The target is a metallopeptidase family protein from Actinomycetes, possibly a single domain of it. The site takes in a strand from R35 to H39, a helical face from T13 to K24, and nearby H43 and W64.

Target sequence: MAGPRLRRGDEFTHIVGATLDYLKAQWPDELATVRIEVHSMPHVGIATTSLPRWTIFRDRRAIWLYRVPIERLSRLHRNDAWHRRVLIESFVFSAVAELLGTDPWQLAPERFHPH

The binder is a 126-residue nanobody, numbered sequentially rather than by an antibody scheme.

Starting sequence: QVQLVESGGGLVQAGGSLRLSCAASGNIGNIDSMGWYRQTPGSQRELVATIEAVNGRLAGNTNYVDSVKGRFTISGDNAKNTVYLQMSSLKPEDTAVYYCNLELKPPNSNVYIAYWGQGTQVTVSS

In silico complex, binder last:
């Protein structure tokens, strides 16, 4: 039951934005020009059994992040606020790592620190 | 809460013209750009044309894929939050579903939000 007092549909975008802010603070030179766009669905032309969760455009340093496939995965595993946030963050890390040509764990060593 | 309504598609003979329209409505403050993409079965969605907003007006830079330069023109009507694609000298390879695109940049956010229409079919017969 979605109440009329709840903010419409922006929790996903908020988590993406906060994660991008964190990453830009850690890697300001490398990520200064990176653009993330939130799209609802990928635009595959043929039916596929696996929907991509993001697409990288290296030439303009942009990432299209696909909200619906990511939200569906969150609902299939553990759909509480903490697990949903962690999952969304992990996709942002993975997409940015792909753009930079590195591994996600190298982007945020302090993410695995306390608490 | 954001709607994009495309119109103007159809069947046309090679060398002909069509004008596509896309009207945006709903919670559409902070438009960054509008544009048109097209897609054929089995292919990725291809940029056709974009127009950037400057100070909230669809009057900034335009960008076109090379294959349509000189034949297609994108323009905006800010009073109606509408973008147009004038297509001239149409070729069979222009046959595709054309999708309207809207990009928003919300204030106090470092991410963009993209919206798409349902698409309108353009078929160019030889």
């Amino acid at each position: 039951m979605a109440g009329p007092r709840l903010r419409r549909g922006d929790e996903f975008t908020h988590i993406v934005g906060a994660t991008l802010d964190y990453l830009k603070a850690q890697w300001p030179d490398e990520l200064a020009t990176v653009r993330i766009e939130v799209h609802s669905m990928p635009h595959v032309g043929i039916a596929t059994t696996s929907l991509p969760r993001w697409t990288i455009f290296r030439d303009r340093r942009a990432i299209w992040l696909y909200r619906v496939p990511i939200e569906r995965l969150s609902r299939l595993h553990r759909n509480d606020a903490w697990h949903r946030r962690v999952l969304i963050e992990s996709f942002v890390f993975s997409a940015v790592a792909e753009l930079l040509g590195t591994d996600p764990w190298q982007l945020a060593p302090e993410r695995f620190h306390p608490h | 809460q954001v709607q994009l309504v495309e119109s103007g598609g159809g069947l046309v003979q090679a060398g002909g013209s069509l004008r596509l329209s896309c009207a945006a409505s709903g919670n559409i403050g902070n438009i960054d750009s509008m544009g048109w993409y097209r897609q054929t079965p089995g292919s990725q969605r291809e940029l056709v044309a974009t127009i950037e907003a400057v100070n909230g007006r669809l009057a900034g830079n335009t960008n076109y894929v090379d294959s349509v330069k000189g034949r297609f023109t994108i323009s905006g009507d800010n009073a109606k939050n509408t973008v147009y694609l004038q297509m001239s000298s149409l070729k069979p390879e222009d046959t595709a579903v054309y999708y309207c695109n809207l990009e928003l940049k919300p204030p106090n956010s470092n991410v963009y939000i993209a919206y798409w229409g349902q698409g309108t079919q353009v078929t160019v017969s030889s």

All structures and outcomes here are computed predictions; nothing is measured.

The binder's CDR3 pairs with the target strand through the backbones of Y112 and A114. Its framework residues Y37, Q39, R45 and W116 cover target H39, H43 and W64. Changes are always in the binder, and are in CDR3 unless noted. Each mutant is built on and compared with the working design, the best so far.

The first mutant is Y112I with I113F. Y112 lies against target R35 and E37, its backbone hydrogen-bonded to I36 and V38, while I113 rests on target T13. The binder is predicted to show a large loss in affinity. No reliable bound arrangement emerges, so new contacts cannot be read. Removing the ring at 112 or adding one at 113 could be responsible.

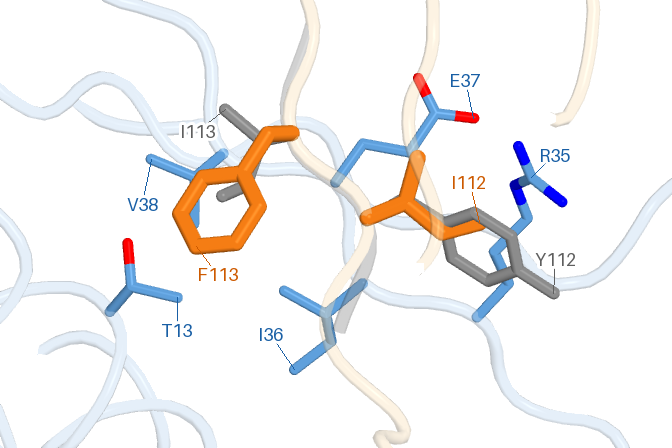
Y112I and I113F overlaid on the earlier pose near T13, R35 and E37, with old side chains gray, new ones orange and target residues blue. Throughout, dashed lines are the polar contacts of just the one model drawn; some don't hold up in repeat predictions, and the text doesn't count them.

A114I enlarges an alanine that touches target H39 and bonds to the backbone of V38. Affinity probably sinks far below the working design, and the model cannot place the binder with confidence. Since this change stands alone, it suggests little room for a branched side chain where the backbones meet.

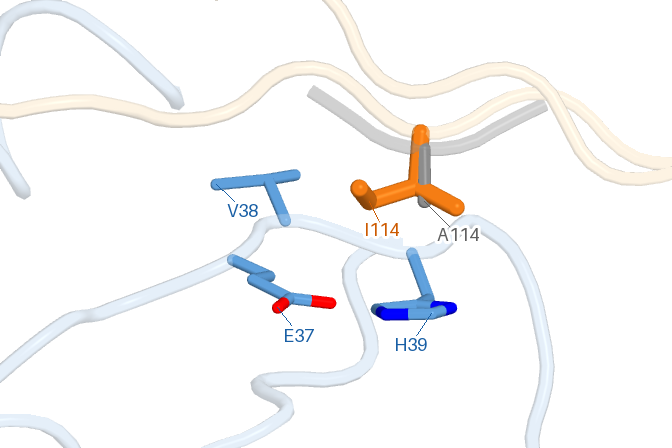
A114I overlaid on the earlier pose beside target E37, V38 and H39.

Next come V111W, I113L and A114Q. V111 nestles among target T13, V16 and I36, I113 touches T13, and A114 meets V38 and H39. With these applied, predicted binding goes down sharply. The complex is left uncertain. Crowding at 111 or 114 is plausible, though the changes cannot be separated.

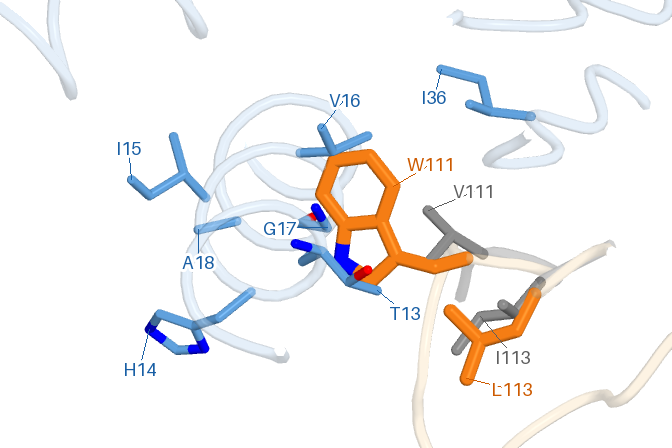
V111W and I113L overlaid on the earlier pose near target T13, V16 and I36.

E103P, Y112D and I113L are made together. E103 forms a salt bridge with target R35 but sits near the like charge of E37; Y112 covers both, and I113 contacts T13. The computed outcome is a steep decline, with no trustworthy pose. Proline may distort the loop, and aspartate would put a negative charge near E37 in place of a ring.

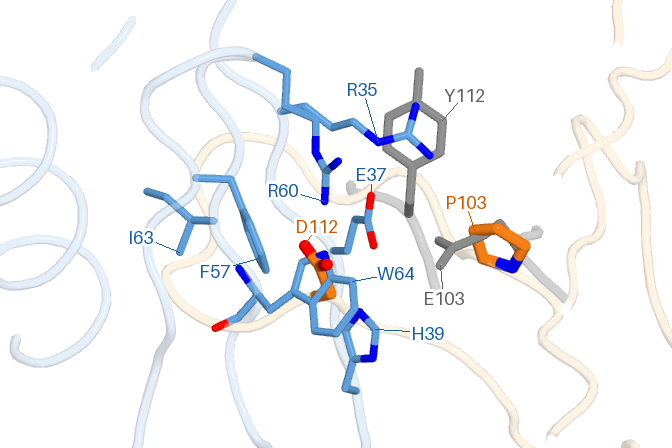
Y112D and E103P overlaid on the earlier pose near target R35, E37 and H39.

Another mutant combines N110G, Y112W and I113V. N110 hydrogen-bonds to target D21 and the G17 backbone and leans on G17 and L20. Y112 and I113 have their starting contacts with the strand and T13. A large loss in affinity is expected, and the binder finds no definite position. Glycine gives up the side-chain hydrogen bonds and tryptophan may be too broad, but neither is isolated.

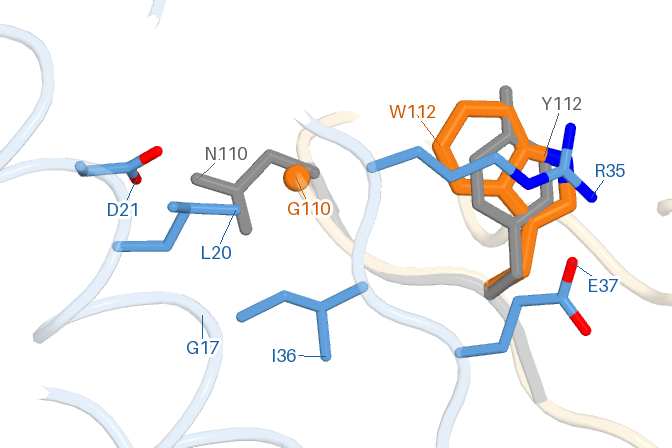
Y112W and N110G near target G17, D21, R35 and E37.

D32T, in CDR1, is paired with Y112G. D32 makes a salt bridge to target R35, which Y112 also lies against, along with E37. Affinity probably falls well below the working design. T32 makes no lasting contact, G112 keeps only the backbone bonds to I36 and V38, and binder N110 leaves target L20. Backbone pairing seems unable to make up for the missing side chains.

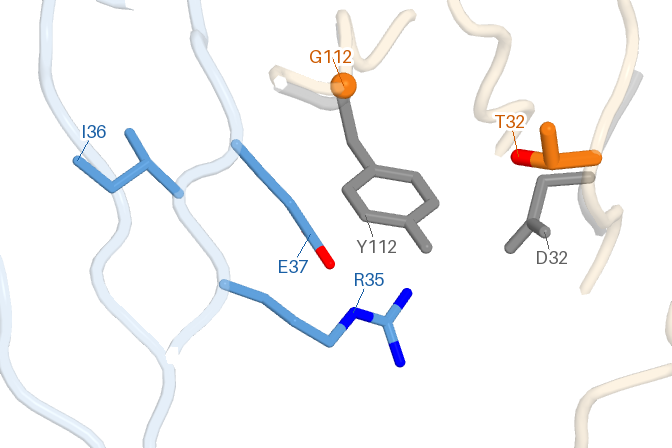
Y112G and D32T beside target R35, I36 and E37.

Y112V alone replaces the ring over target R35 and E37 with a short, branched group. Predicted binding drops heavily, and no dependable complex forms. Valine generally suits strands, so the likelier problem is that it cannot cover those long target side chains as a ring does.

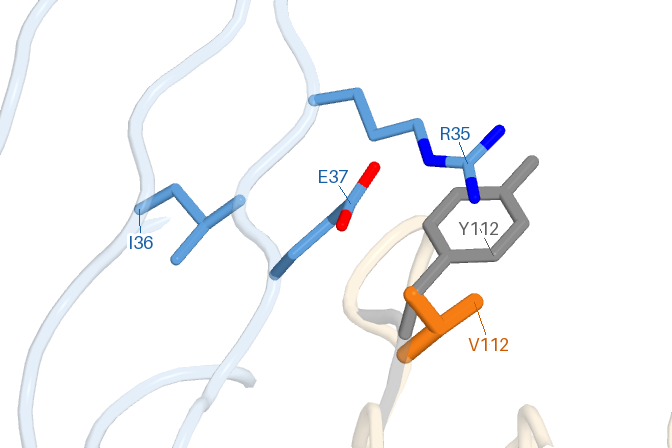
Y112V beside target R35, I36 and E37.

N110S and Y112F trim the asparagine at target G17, L20 and D21 and the tyrosine on R35 and E37. The modelled outcome is an improvement, and this becomes the working design. S110 keeps the hydrogen bonds to G17 and D21 without the packing, while F112 retains all the tyrosine's contacts. The hydroxyl looks dispensable, but the contacts do not explain the gain or show which change supplies it.

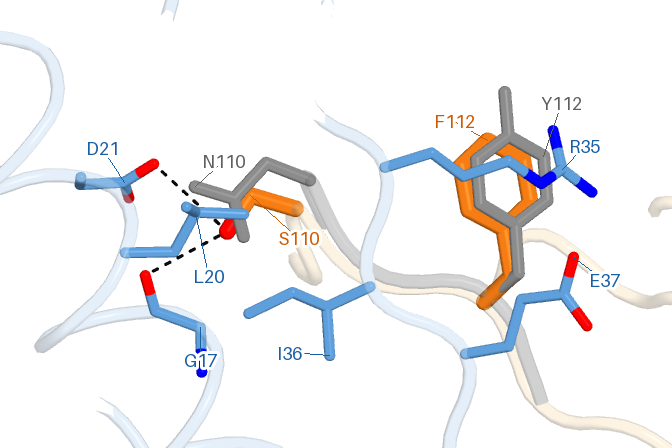
Y112F and N110S near target G17, D21, R35 and E37.

The next changes are E103R, V111T and F112R. E103 bridges to target R35 and now also presses on E37, V111 sits among T13, V16 and I36, and F112 covers R35 and E37. The binder is predicted to lose much of its affinity, and its placement becomes unreliable. The new arginines may repel R35, while threonine brings polarity to a largely nonpolar patch.

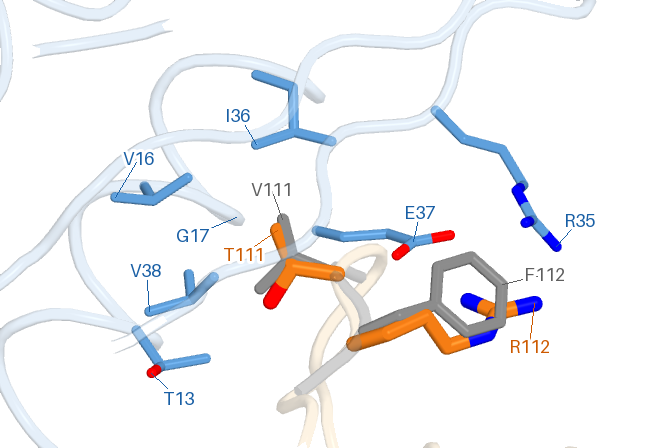
F112R and V111T near target T13, V16, R35 and E37.

D32P in CDR1 and E103I replace the acidic residues that pair with target R35. Affinity probably ends up far below the working design. With no credible pose to inspect, the cause is open: R35 may need an acidic partner, or proline may misshape CDR1.

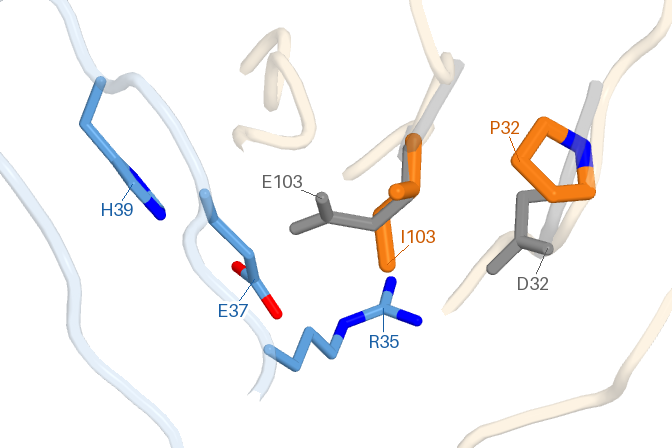
E103I and D32P overlaid on the earlier pose near target R35, E37 and H39.

E103L, S109P and F112V follow. E103 and F112 both contact target R35 and E37, whereas S109 only grazes T13. Binding is computed to go down markedly, without a settled complex. Valine at 112 was damaging alone and could account for this, so little is learned about the other changes.

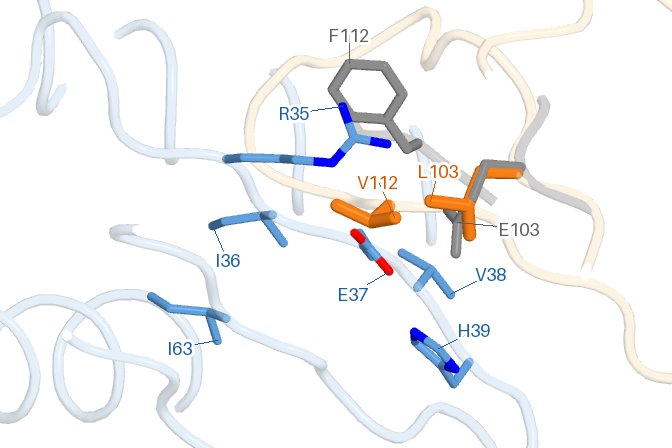
F112V and E103L overlaid on the earlier pose along target R35 to H39.

E103D shortens the acid lying between target R35 and E37. The predicted outcome is a decline. D103 keeps the salt bridge to R35 and the unfavorable proximity to E37, but no longer packs against E37. That lost packing is a likely cost.

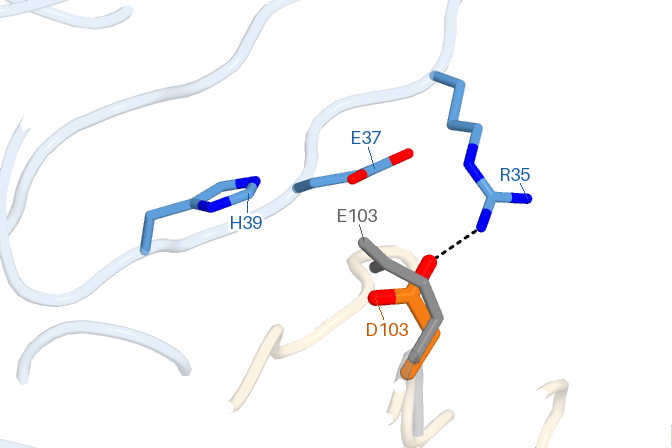
E103D beside target R35, E37 and H39.

E103L, now alone, replaces the same glutamate, with its bridge to target R35 and its contact with E37. The binder is expected to gain affinity, and the change joins the working design. L103 packs against E37 with neither salt bridge nor repulsion. Relieving the like-charge contact apparently outweighs losing the bridge, perhaps because binder D32 still pairs with R35.

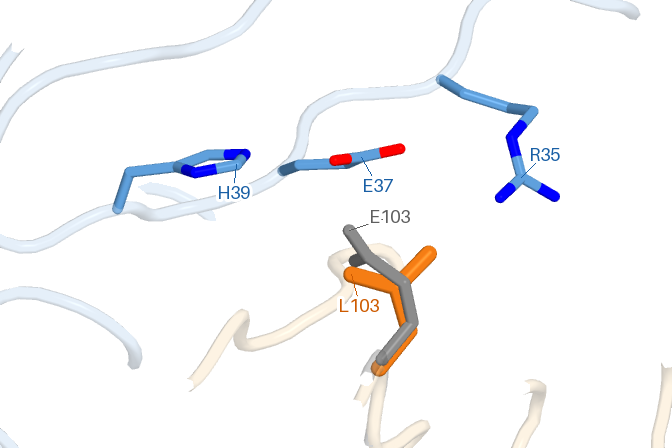
E103L beside target R35, E37 and H39.

L103R, S110Q and A114V are tried together. L103 rests on target E37, S110 hydrogen-bonds to D21, and A114 meets V38 and H39. Affinity probably sinks far below the working design. R103 gains a salt bridge to E37 but approaches positive R35, and Q110 loses the hydrogen bond, only brushing its neighbors. V114 keeps its backbone bond and touches E37 as well as H39. With opposite charges side by side on the target, either charge at 103 seems to meet some repulsion, though any of these changes may contribute.

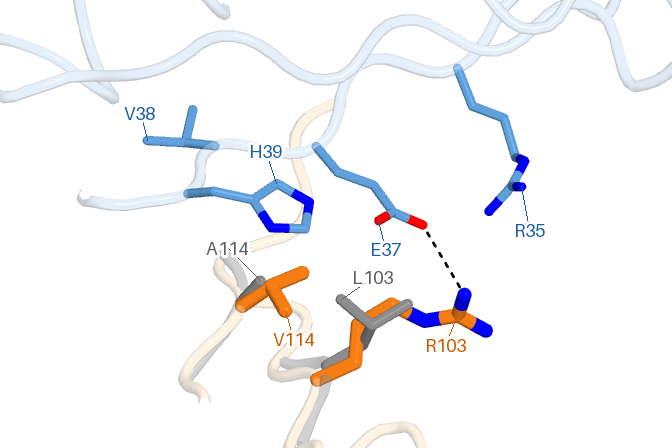
A114V and L103R beside target R35, E37, V38 and H39.

The next mutant carries P106A, N108Y and S110N. Neither P106 nor N108 has a persistent target contact, and S110 bonds to target D21. Predicted binding goes up, and all three changes are carried forward. Y108 hydrogen-bonds to target H14 and lies across H14, G17 and A18, while A106 just skims T13. The restored N110 takes a new position, touching R35 and bonding to the backbones of target A32 and I36. Binder V111 leaves V16 and I36. The loop appears to rearrange, covering new helix surface and extending the strand pairing, but no single change can be credited.

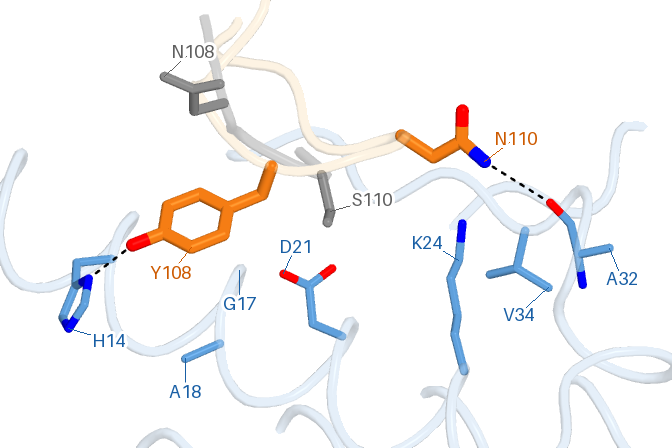
S110N and N108Y near target H14, G17, A18, D21 and A32.

F112D and A114W alter residues paired with the target strand, where F112 covers R35 and E37 and A114 touches H39. The computed outcome is a severe decline, and the binding geometry is unresolved. Losing the ring at 112 and adding bulk at 114 both echo earlier single changes, so either may suffice.

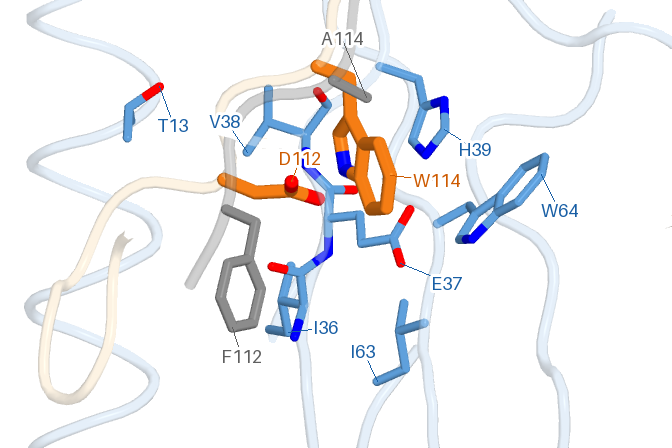
F112D and A114W overlaid on the earlier pose near target E37, V38, H39 and W64.

Y108H, F112V and I113R replace the tyrosine on target H14, G17 and A18, the ring on R35 and E37, and the isoleucine on T13. A large loss in affinity is predicted, with no convincing pose. Valine at 112 is again the main suspect, which leaves the effects of H108 and R113 unknown.

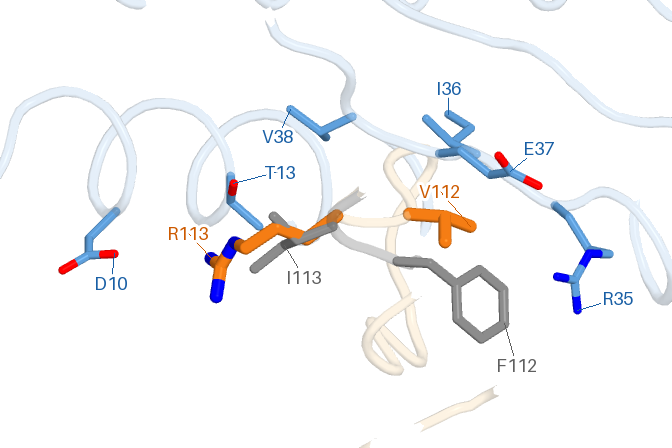
F112V and I113R overlaid on the earlier pose near target T13, R35 and E37.

D32T in CDR1 is combined with N110Q. D32 bridges to target R35, and N110 touches R35 and bonds to the backbones of target A32 and I36. Affinity probably slips below the working design. T32 loses contact. Q110 keeps R35 and I36 and reaches K24 but drops the bond to A32, while binder S109 gains a backbone hydrogen bond to D21. The new contacts apparently do not repay the lost salt bridge and hydrogen bond.

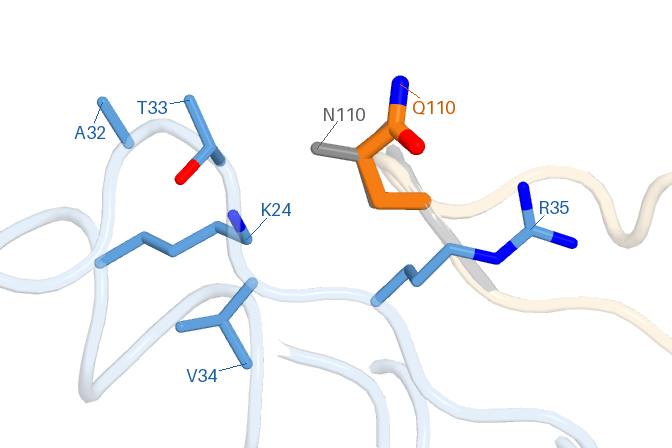
N110Q near target K24, A32, V34 and R35.

The best design overall carries E103L, P106A, N108Y and Y112F, with position 110 back at asparagine. Its modelled interface is confident, and it is predicted to bind far better than the start.

Final sequence: QVQLVESGGGLVQAGGSLRLSCAASGNIGNIDSMGWYRQTPGSQRELVATIEAVNGRLAGNTNYVDSVKGRFTISGDNAKNTVYLQMSSLKPEDTAVYYCNLLLKAPYSNVFIAYWGQGTQVTVSS

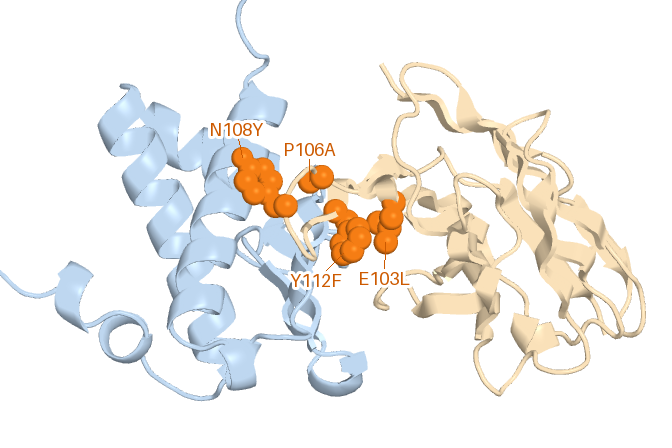
The final complex, with the target pale blue, the binder pale orange and side chains that differ from the start as orange spheres.

The predictions favor a binder whose CDR3 pairs with target I36 and V38 through the backbones of 110, 112 and 114. They favor phenylalanine or tyrosine at 112 over target R35 and E37, a small alanine at 114, and uncharged leucine at 103 against E37, with D32 kept as the partner for R35. Tyrosine at 108 on the target helix and asparagine at 110 are favored as part of a joint change. I113 on target T13 is never varied alone, and the framework contacts with H39, H43 and W64 persist untested. The predictions argue against losing the ring at 112, enlarging 114, placing a charge at 103, or giving up the salt bridge from D32.